# Designing a nanobody against a YgjP-like protein

The target is a YgjP-like metallopeptidase domain-containing protein from Bacillota.

Target sequence: MTLENGDILFYLGEKRILNVIREQRSRAKVKCVLDRILMWVPYEADYAFKRECLEKWYRKEALSLIEEKAGQFAESLAVHFENIRIKDQKSRWGSCSSKGNLNFNWRIIMAPEPVCDYVIIHELCHLIFMDHSVNFWNLVESACPRYQQYKKWLKENGKKLYPF

Starting nanobody, numbered sequentially rather than by an antibody scheme: QVQLQESGGGLVQAGGSLRLSCAASGYDLSKVPVGWYRQAPGKEREFVAAIAGGGITVYADSVKGRFTISRDNAKNTVYLQMNSLKPEDTAVYYCAAHDLRLREFAYWGQGTQVTVSS

A model of the two together, with the target as the first chain:
């Protein structure tokens, strides 16, 4: 993907069409309007500039969305987390520290919403069981009954979350 | 001081039922995960069941379908309904409550004996 007009991006599994608007400016602006991601860039903006601006926008959207969802799920589970961190860890989609800090790869917000929810719920379940024992997975299933299909989706489709 | 008190244990024949209760003082069980563990003589303590928020429950495979955990927030009490009891369920049953800061089951009762005879 070269980050040009008409490129397809995803937000919670829904298609977003990239519109690159070149004008006289020093800083980029990114805004989602309906099914479009509008990106205003300087006339001279190259791929690296556009990629950085788009990643910054996705990271900001991911933090806001994941904080809202994690807060709702945590309240439902009667658990408490400390902080949410946005990462780009290639080896995992999320993690939970012993101090209750939750880390998420921002790219999970490109996945279908149930898959994104599964990742968040998975890390919240670590606030009850810090391991991956049978008991942990039974808890995940109780909180997210169809979790196995979402876990499978990530295994088979994870590369689709790296369009850039 | 947090105190958890189990009750309802006893002797029962195989196939029978018992209902265990765990009442708390000094701690609000409605705000944390609460669980049951058990320990047979000479064996390590093992997880039995837990209840979290929103009616979310989890069971060990060995008891799934036979045991039901529930809570009564008005009484600050958690229950374990044990049906179709087997001699292998014979153990001391402990109630445990999560500590939010430690994020682990840190408060424990003294235990109640359950004995299932054949």

All structures and binding outcomes here are computed predictions, not measurements.

## CDR2 and CDR3

The first design combines I56L and R103L. In CDR2, I56 rests against target L77 and S142. In CDR3, R103 forms a salt bridge with target E82, hydrogen-bonds to the H80 and K99 backbones, and lies against K99 and G100. With these mutations, predicted affinity falls sharply. No reliable binding pose emerges. Losing arginine's polar contacts is a plausible cause, though I56L may contribute. The starting nanobody remains the parent sequence, the one that new designs are built from and compared with.

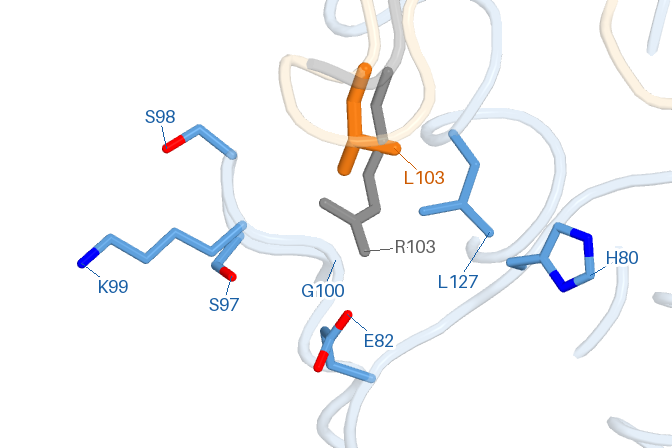
R103L near target H80, E82, K99 and G100, with the old side chain gray, the new one orange and target residues blue. In every panel, a dashed line is a polar contact in that particular model; the text follows the consensus of the predictions, so the two can differ.

Next come G53A and F105H. Binder G53 makes a backbone-to-backbone hydrogen bond with target L77, and F105 leans on target I128. The thing to know about this pair is that it greatly weakens the modelled interaction. The nanobody's placement becomes uncertain, perhaps because a methyl group crowds CDR2 or because histidine is a poorer hydrophobic partner.

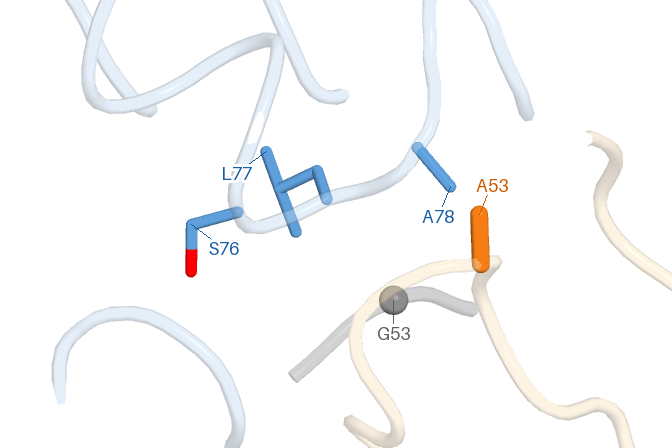
G53A beside target S76, L77 and A78, with the variant laid onto the earlier design's pose.

L100Q changes a leucine that grazes target A78 and H80, while R103E reverses the charge facing target E82. Honestly, this mutant looks like a step backward in the prediction. It has no dependable pose, and repulsion between the two glutamates is one possible reason.

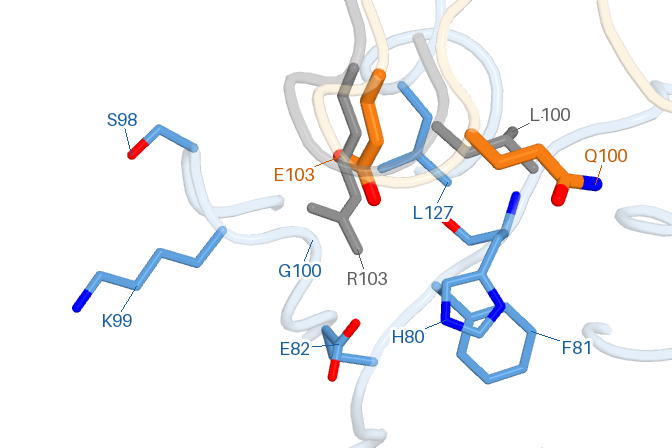
R103E and L100Q near target H80, E82 and K99.

Another design pairs H98V with L100S. Binder H98 hydrogen-bonds to the backbone of target L127, and L100 lightly touches target A78 and H80. If both mutations are introduced, binding is expected to weaken greatly. No clear pose is found. Valine's side chain cannot make the bond to L127, which may account for part of the loss.

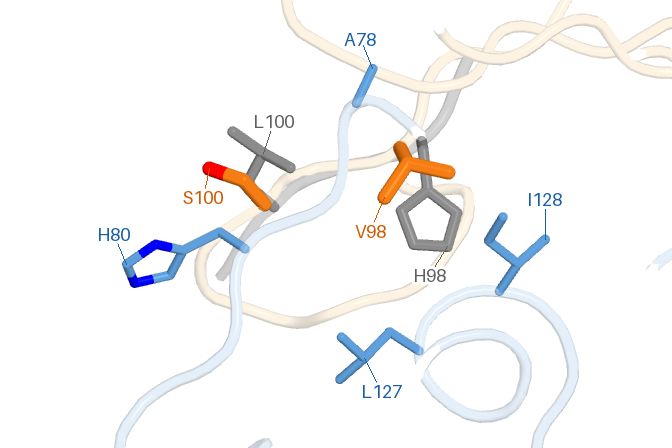
L100S and H98V with target A78, H80, L127 and I128.

G54S adds a side chain to a glycine whose backbone bonds to that of target S76. With this mutation, predicted affinity stays about the same. Serine loses the bond and only brushes S76, which suggests that this bond is dispensable. The parent sequence is unchanged.

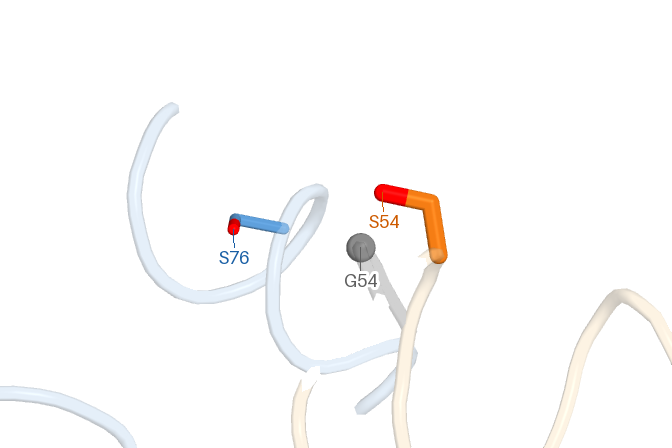
G54S beside target S76.

A52M and L100N alter two residues with only faint contacts: A52 with target L77 and I128, and L100 with target A78 and H80. Together they greatly strengthen the predicted interaction, and both enter the parent sequence. M52 settles against target L77, I128 and L139. N100 hydrogen-bonds to the target's A78 backbone and lies against V79 and H80, while binder H98 gains contact with target I128. Filling a hydrophobic patch and giving a loop backbone a polar partner could both help, but their effects are not separated.

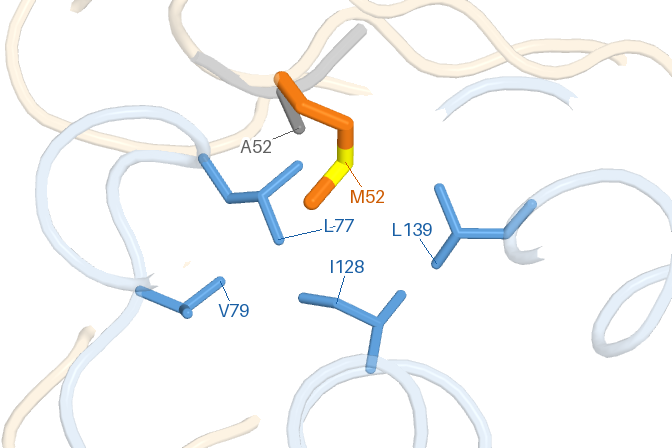
A52M among target L77, V79, I128 and L139.

G53S and T57S affect residues that hydrogen-bond through their backbones, to target L77 and S142 respectively. In the model, this mutant looks like a step backward. S57 keeps its bond, but S53 switches to target S76, and binder G54 loses its own bond there. Binder I56 trades target S142 for S76 and A143, and H98 loses contact with target I128. A side chain at 53 may shift how the loop sits.

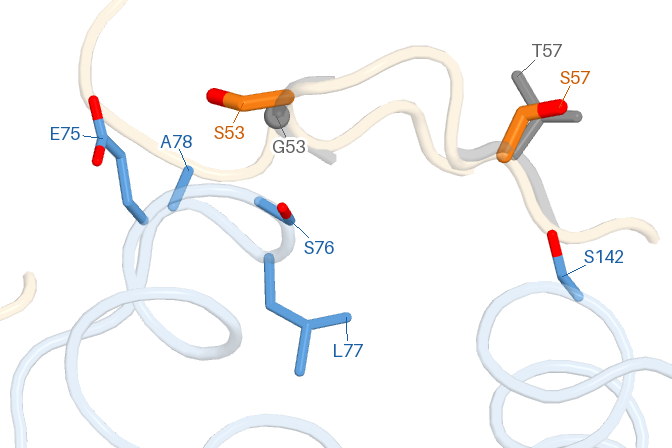
G53S and T57S near target S76, L77 and S142.

G53A now appears alone, at the glycine bonded to the backbone of target L77. If it is introduced, binding is predicted to weaken greatly. The pose becomes unreliable. Since even a methyl group is costly, this position probably needs glycine's small size or unusual backbone freedom.

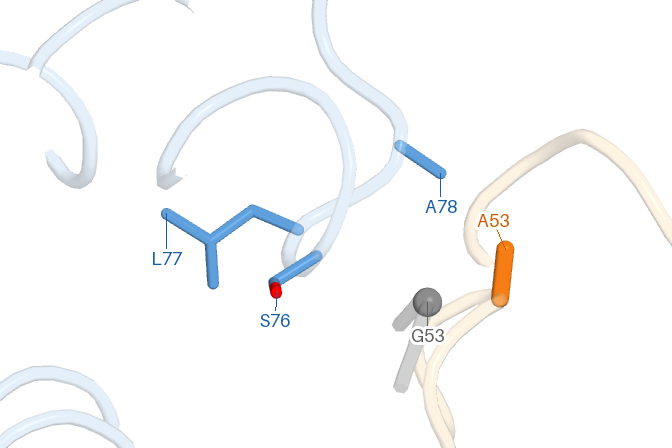
G53A beside target S76, L77 and A78.

## CDR1, CDR3 and the patch around target I128

V32L in CDR1 comes with F105V. In the parent sequence, V32 just reaches target A78, and F105 just reaches target I128. With these mutations, computed affinity drops steeply. L32 remains marginal and V105 has no lasting contact. Binder H98 loses target I128 and R103 loses target G100, although I56 gains target A143 and N100 bonds to the target's H80 backbone. The mutated residues' own contacts explain little of so large a loss, so the effect may be on loop shape.

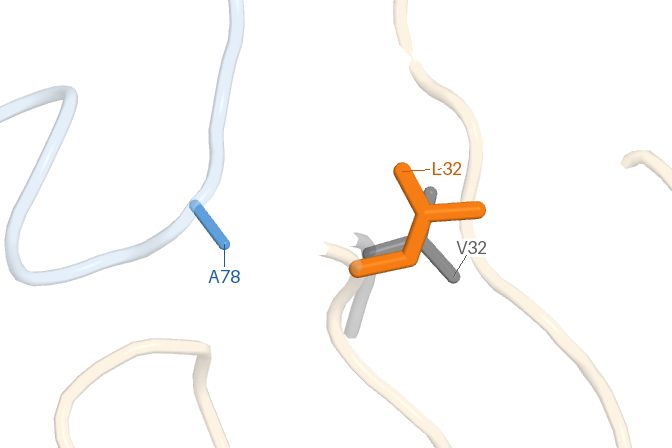
V32L near target A78.

R103H replaces the arginine that pairs with target E82, bonds to the K99 backbone and rests on K99 and G100. The thing to know about this mutation is that it strengthens the predicted interaction, so it joins the parent sequence. H103 hydrogen-bonds to target E82 and the backbones of H80 and K99, and fits against all three and G100. A compact ring that both donates and accepts hydrogen bonds seems to suit these loops well enough to outweigh the lost salt bridge.

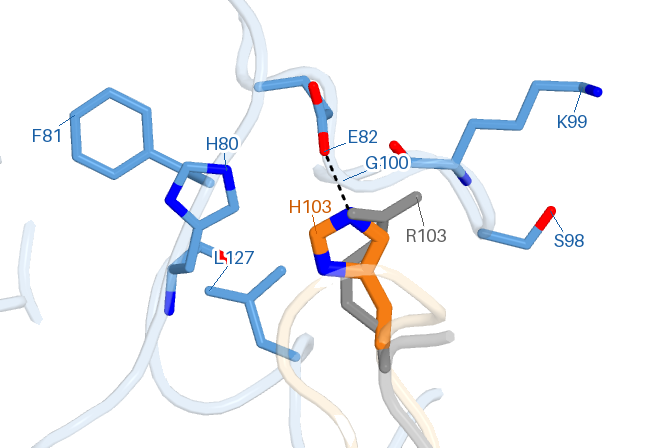
R103H among target H80, F81, E82, K99 and G100.

M52L and H98Y follow. M52 contacts target L77, I128 and L139, while H98 bonds to the target's L127 backbone and touches I128. This mutant looks like an improvement in predicted binding and becomes the parent sequence. L52 retains target L77 and L139. Y98 keeps histidine's contacts and also presses against L127. Binder N100 gains a bond to the target's H80 backbone, and H103 reaches target F81. The larger ring may cover the patch better, and leucine has less flexibility to lose than methionine, but neither mutation is tested alone.

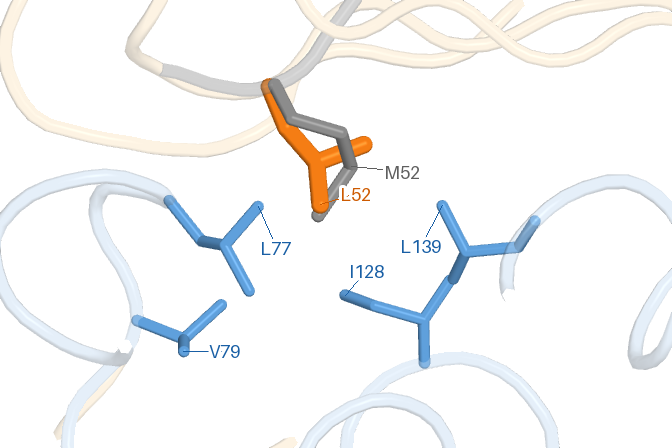
M52L among target L77, V79, I128 and L139.

T57S by itself removes a methyl group from a residue whose backbone bonds to target S142. If it is introduced, binding is expected to stay about the same. The bond persists, presumably because it does not depend on the side chain. The parent sequence keeps threonine.

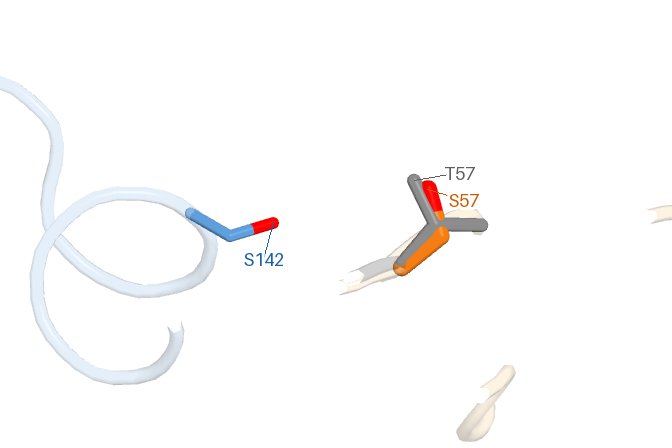
T57S beside target S142.

P33I is paired with G54K. Binder P33 sits against target A78, V79 and I128, and G54 bonds to the backbone of target S76. With this pair, predicted affinity decreases. K54 keeps the bond and adds contact with S76, but I33 loses V79. In CDR3, Y98, H103 and F105 lose their close packing with target L127, F81 and I128 respectively. Proline may help seat the neighboring loop, though lysine could share the blame.

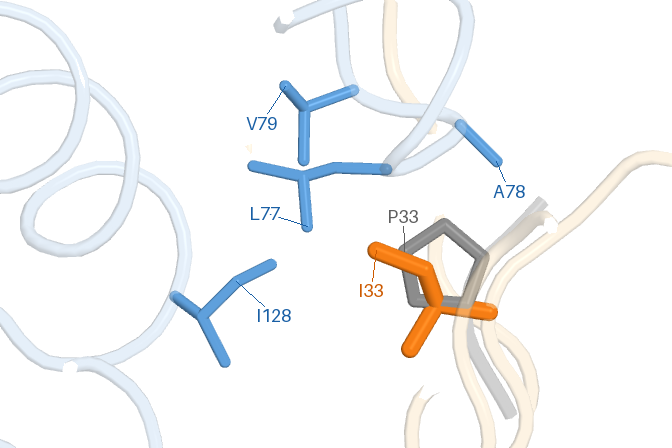
P33I near target L77, A78, V79 and I128.

L52A shortens the leucine lying against target L77 and L139, and Y98K replaces the ring covering target L127 and I128. The thing to know here is that the modelled interaction is far weaker. A52 only skims target L77 and I128, while K98 keeps the bond to L127 without the packing. Binder N100 loses its bond to target H80, and H103 loses target F81. The likely problem is an underfilled hydrophobic patch.

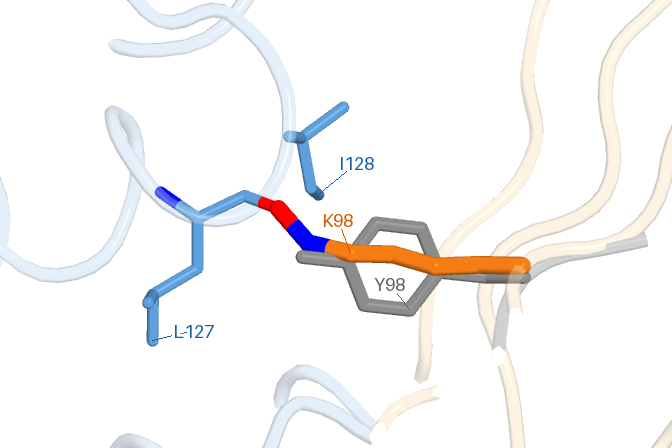
Y98K beside target L127 and I128.

## The target surface from S76 to E82

I56P and F105G replace hydrophobic side chains, the first resting on target L77 and S142 and the second on target I128. Honestly, the prediction makes this mutant look like a large step backward. The nanobody adopts a different pose, with P56 grazing target S76 and G105 grazing target I128 and F129. Both mutations remove bulk and alter backbone flexibility, and either effect could unseat the loops.

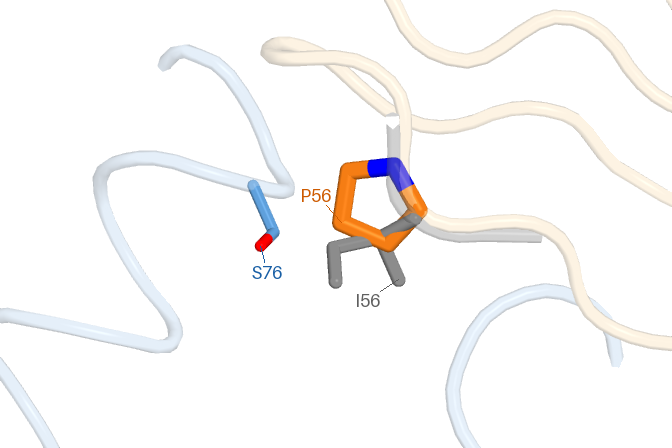
I56P near target S76, with the old binder laid onto the new pose.

K31R changes a CDR1 lysine that scarcely reaches target A78. If it is introduced, predicted binding stays much the same. Arginine keeps the charge and makes equally little contact, so the swap probably offers nothing new. It is not carried forward.

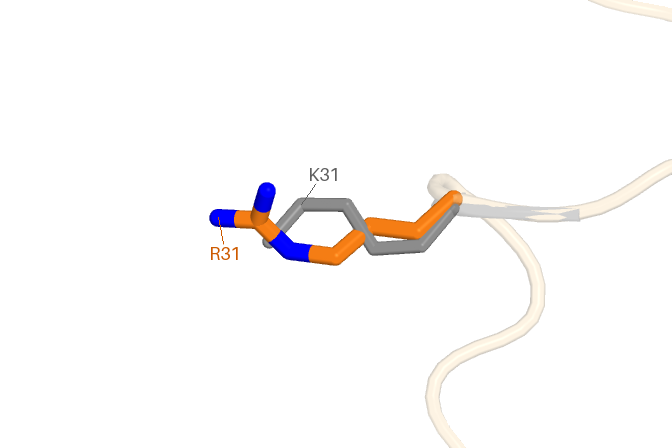
K31R, with no target residue close enough to be drawn.

Y98H and H103R restore two starting residues. Y98 covers target L127 and I128, while H103 engages target H80, F81, E82, K99 and G100. With this reversal, affinity is expected to decrease. H98 still bonds to L127 but no longer lies against it. R103 regains the E82 salt bridge but lacks the H80 bond and F81 contact. Binder P33 and N100 also lose target V79, and N100 loses its bond to target A78. Close fit again appears to matter more than charge pairing.

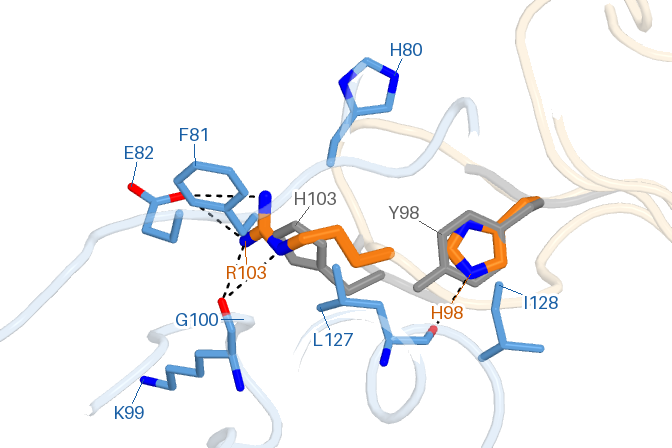
H103R and Y98H with target H80, E82, K99, L127 and I128.

N100M comes with H103Q. N100 bonds to the backbones of target A78 and H80 and touches V79, while H103 bonds to target H80, E82 and K99. This pair greatly weakens the predicted interaction. M100 lies along target A78, V79 and H80 without hydrogen bonds, and Q103 holds only H80. Binder P33 loses target V79, and F105 loses target I128. Nonpolar contact apparently cannot replace the polar network along these target loops.

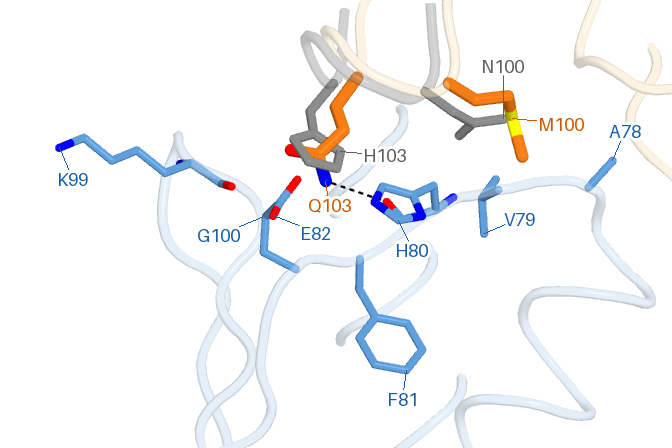
H103Q and N100M with target A78, V79, H80, E82 and K99.

## The whole interface

The best design carries A52L, H98Y, L100N and R103H. It is predicted to bind far better than the starting nanobody, with a confidently modelled interface.

Final sequence: QVQLQESGGGLVQAGGSLRLSCAASGYDLSKVPVGWYRQAPGKEREFVAAILGGGITVYADSVKGRFTISRDNAKNTVYLQMNSLKPEDTAVYYCAAYDNRLHEFAYWGQGTQVTVSS

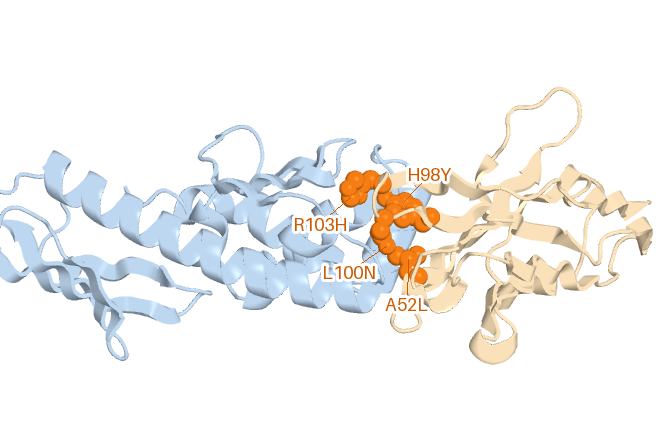
The final complex, with the target pale blue, the binder pale orange and side chains that differ from the start as orange spheres.

The predictions favor a binder that covers the hydrophobic target residues L77, L127, I128 and L139 and offers hydrogen bonds to the neighboring loops. That means leucine or methionine at binder position 52, an aromatic hydrogen-bond donor such as tyrosine at 98, a short amide such as asparagine at 100, and histidine at 103. Only the histidine's benefit is isolated; the other preferences come from paired mutations.

They also favor keeping the binder's G53 and, on evidence from pairs, the nonpolar P33, I56 and F105. Binder F47, V58, Y59 and D61 add contacts around target F129, N135, N138 and L139 but are never varied. K31R, G54S and T57S make little predicted difference.

The changes to avoid are a side chain at 53 and, less certainly, any that strip hydrophobic bulk from 52, 56, 98 or 105, remove hydrogen bonding at 100 or 103, or place a negative charge opposite target E82.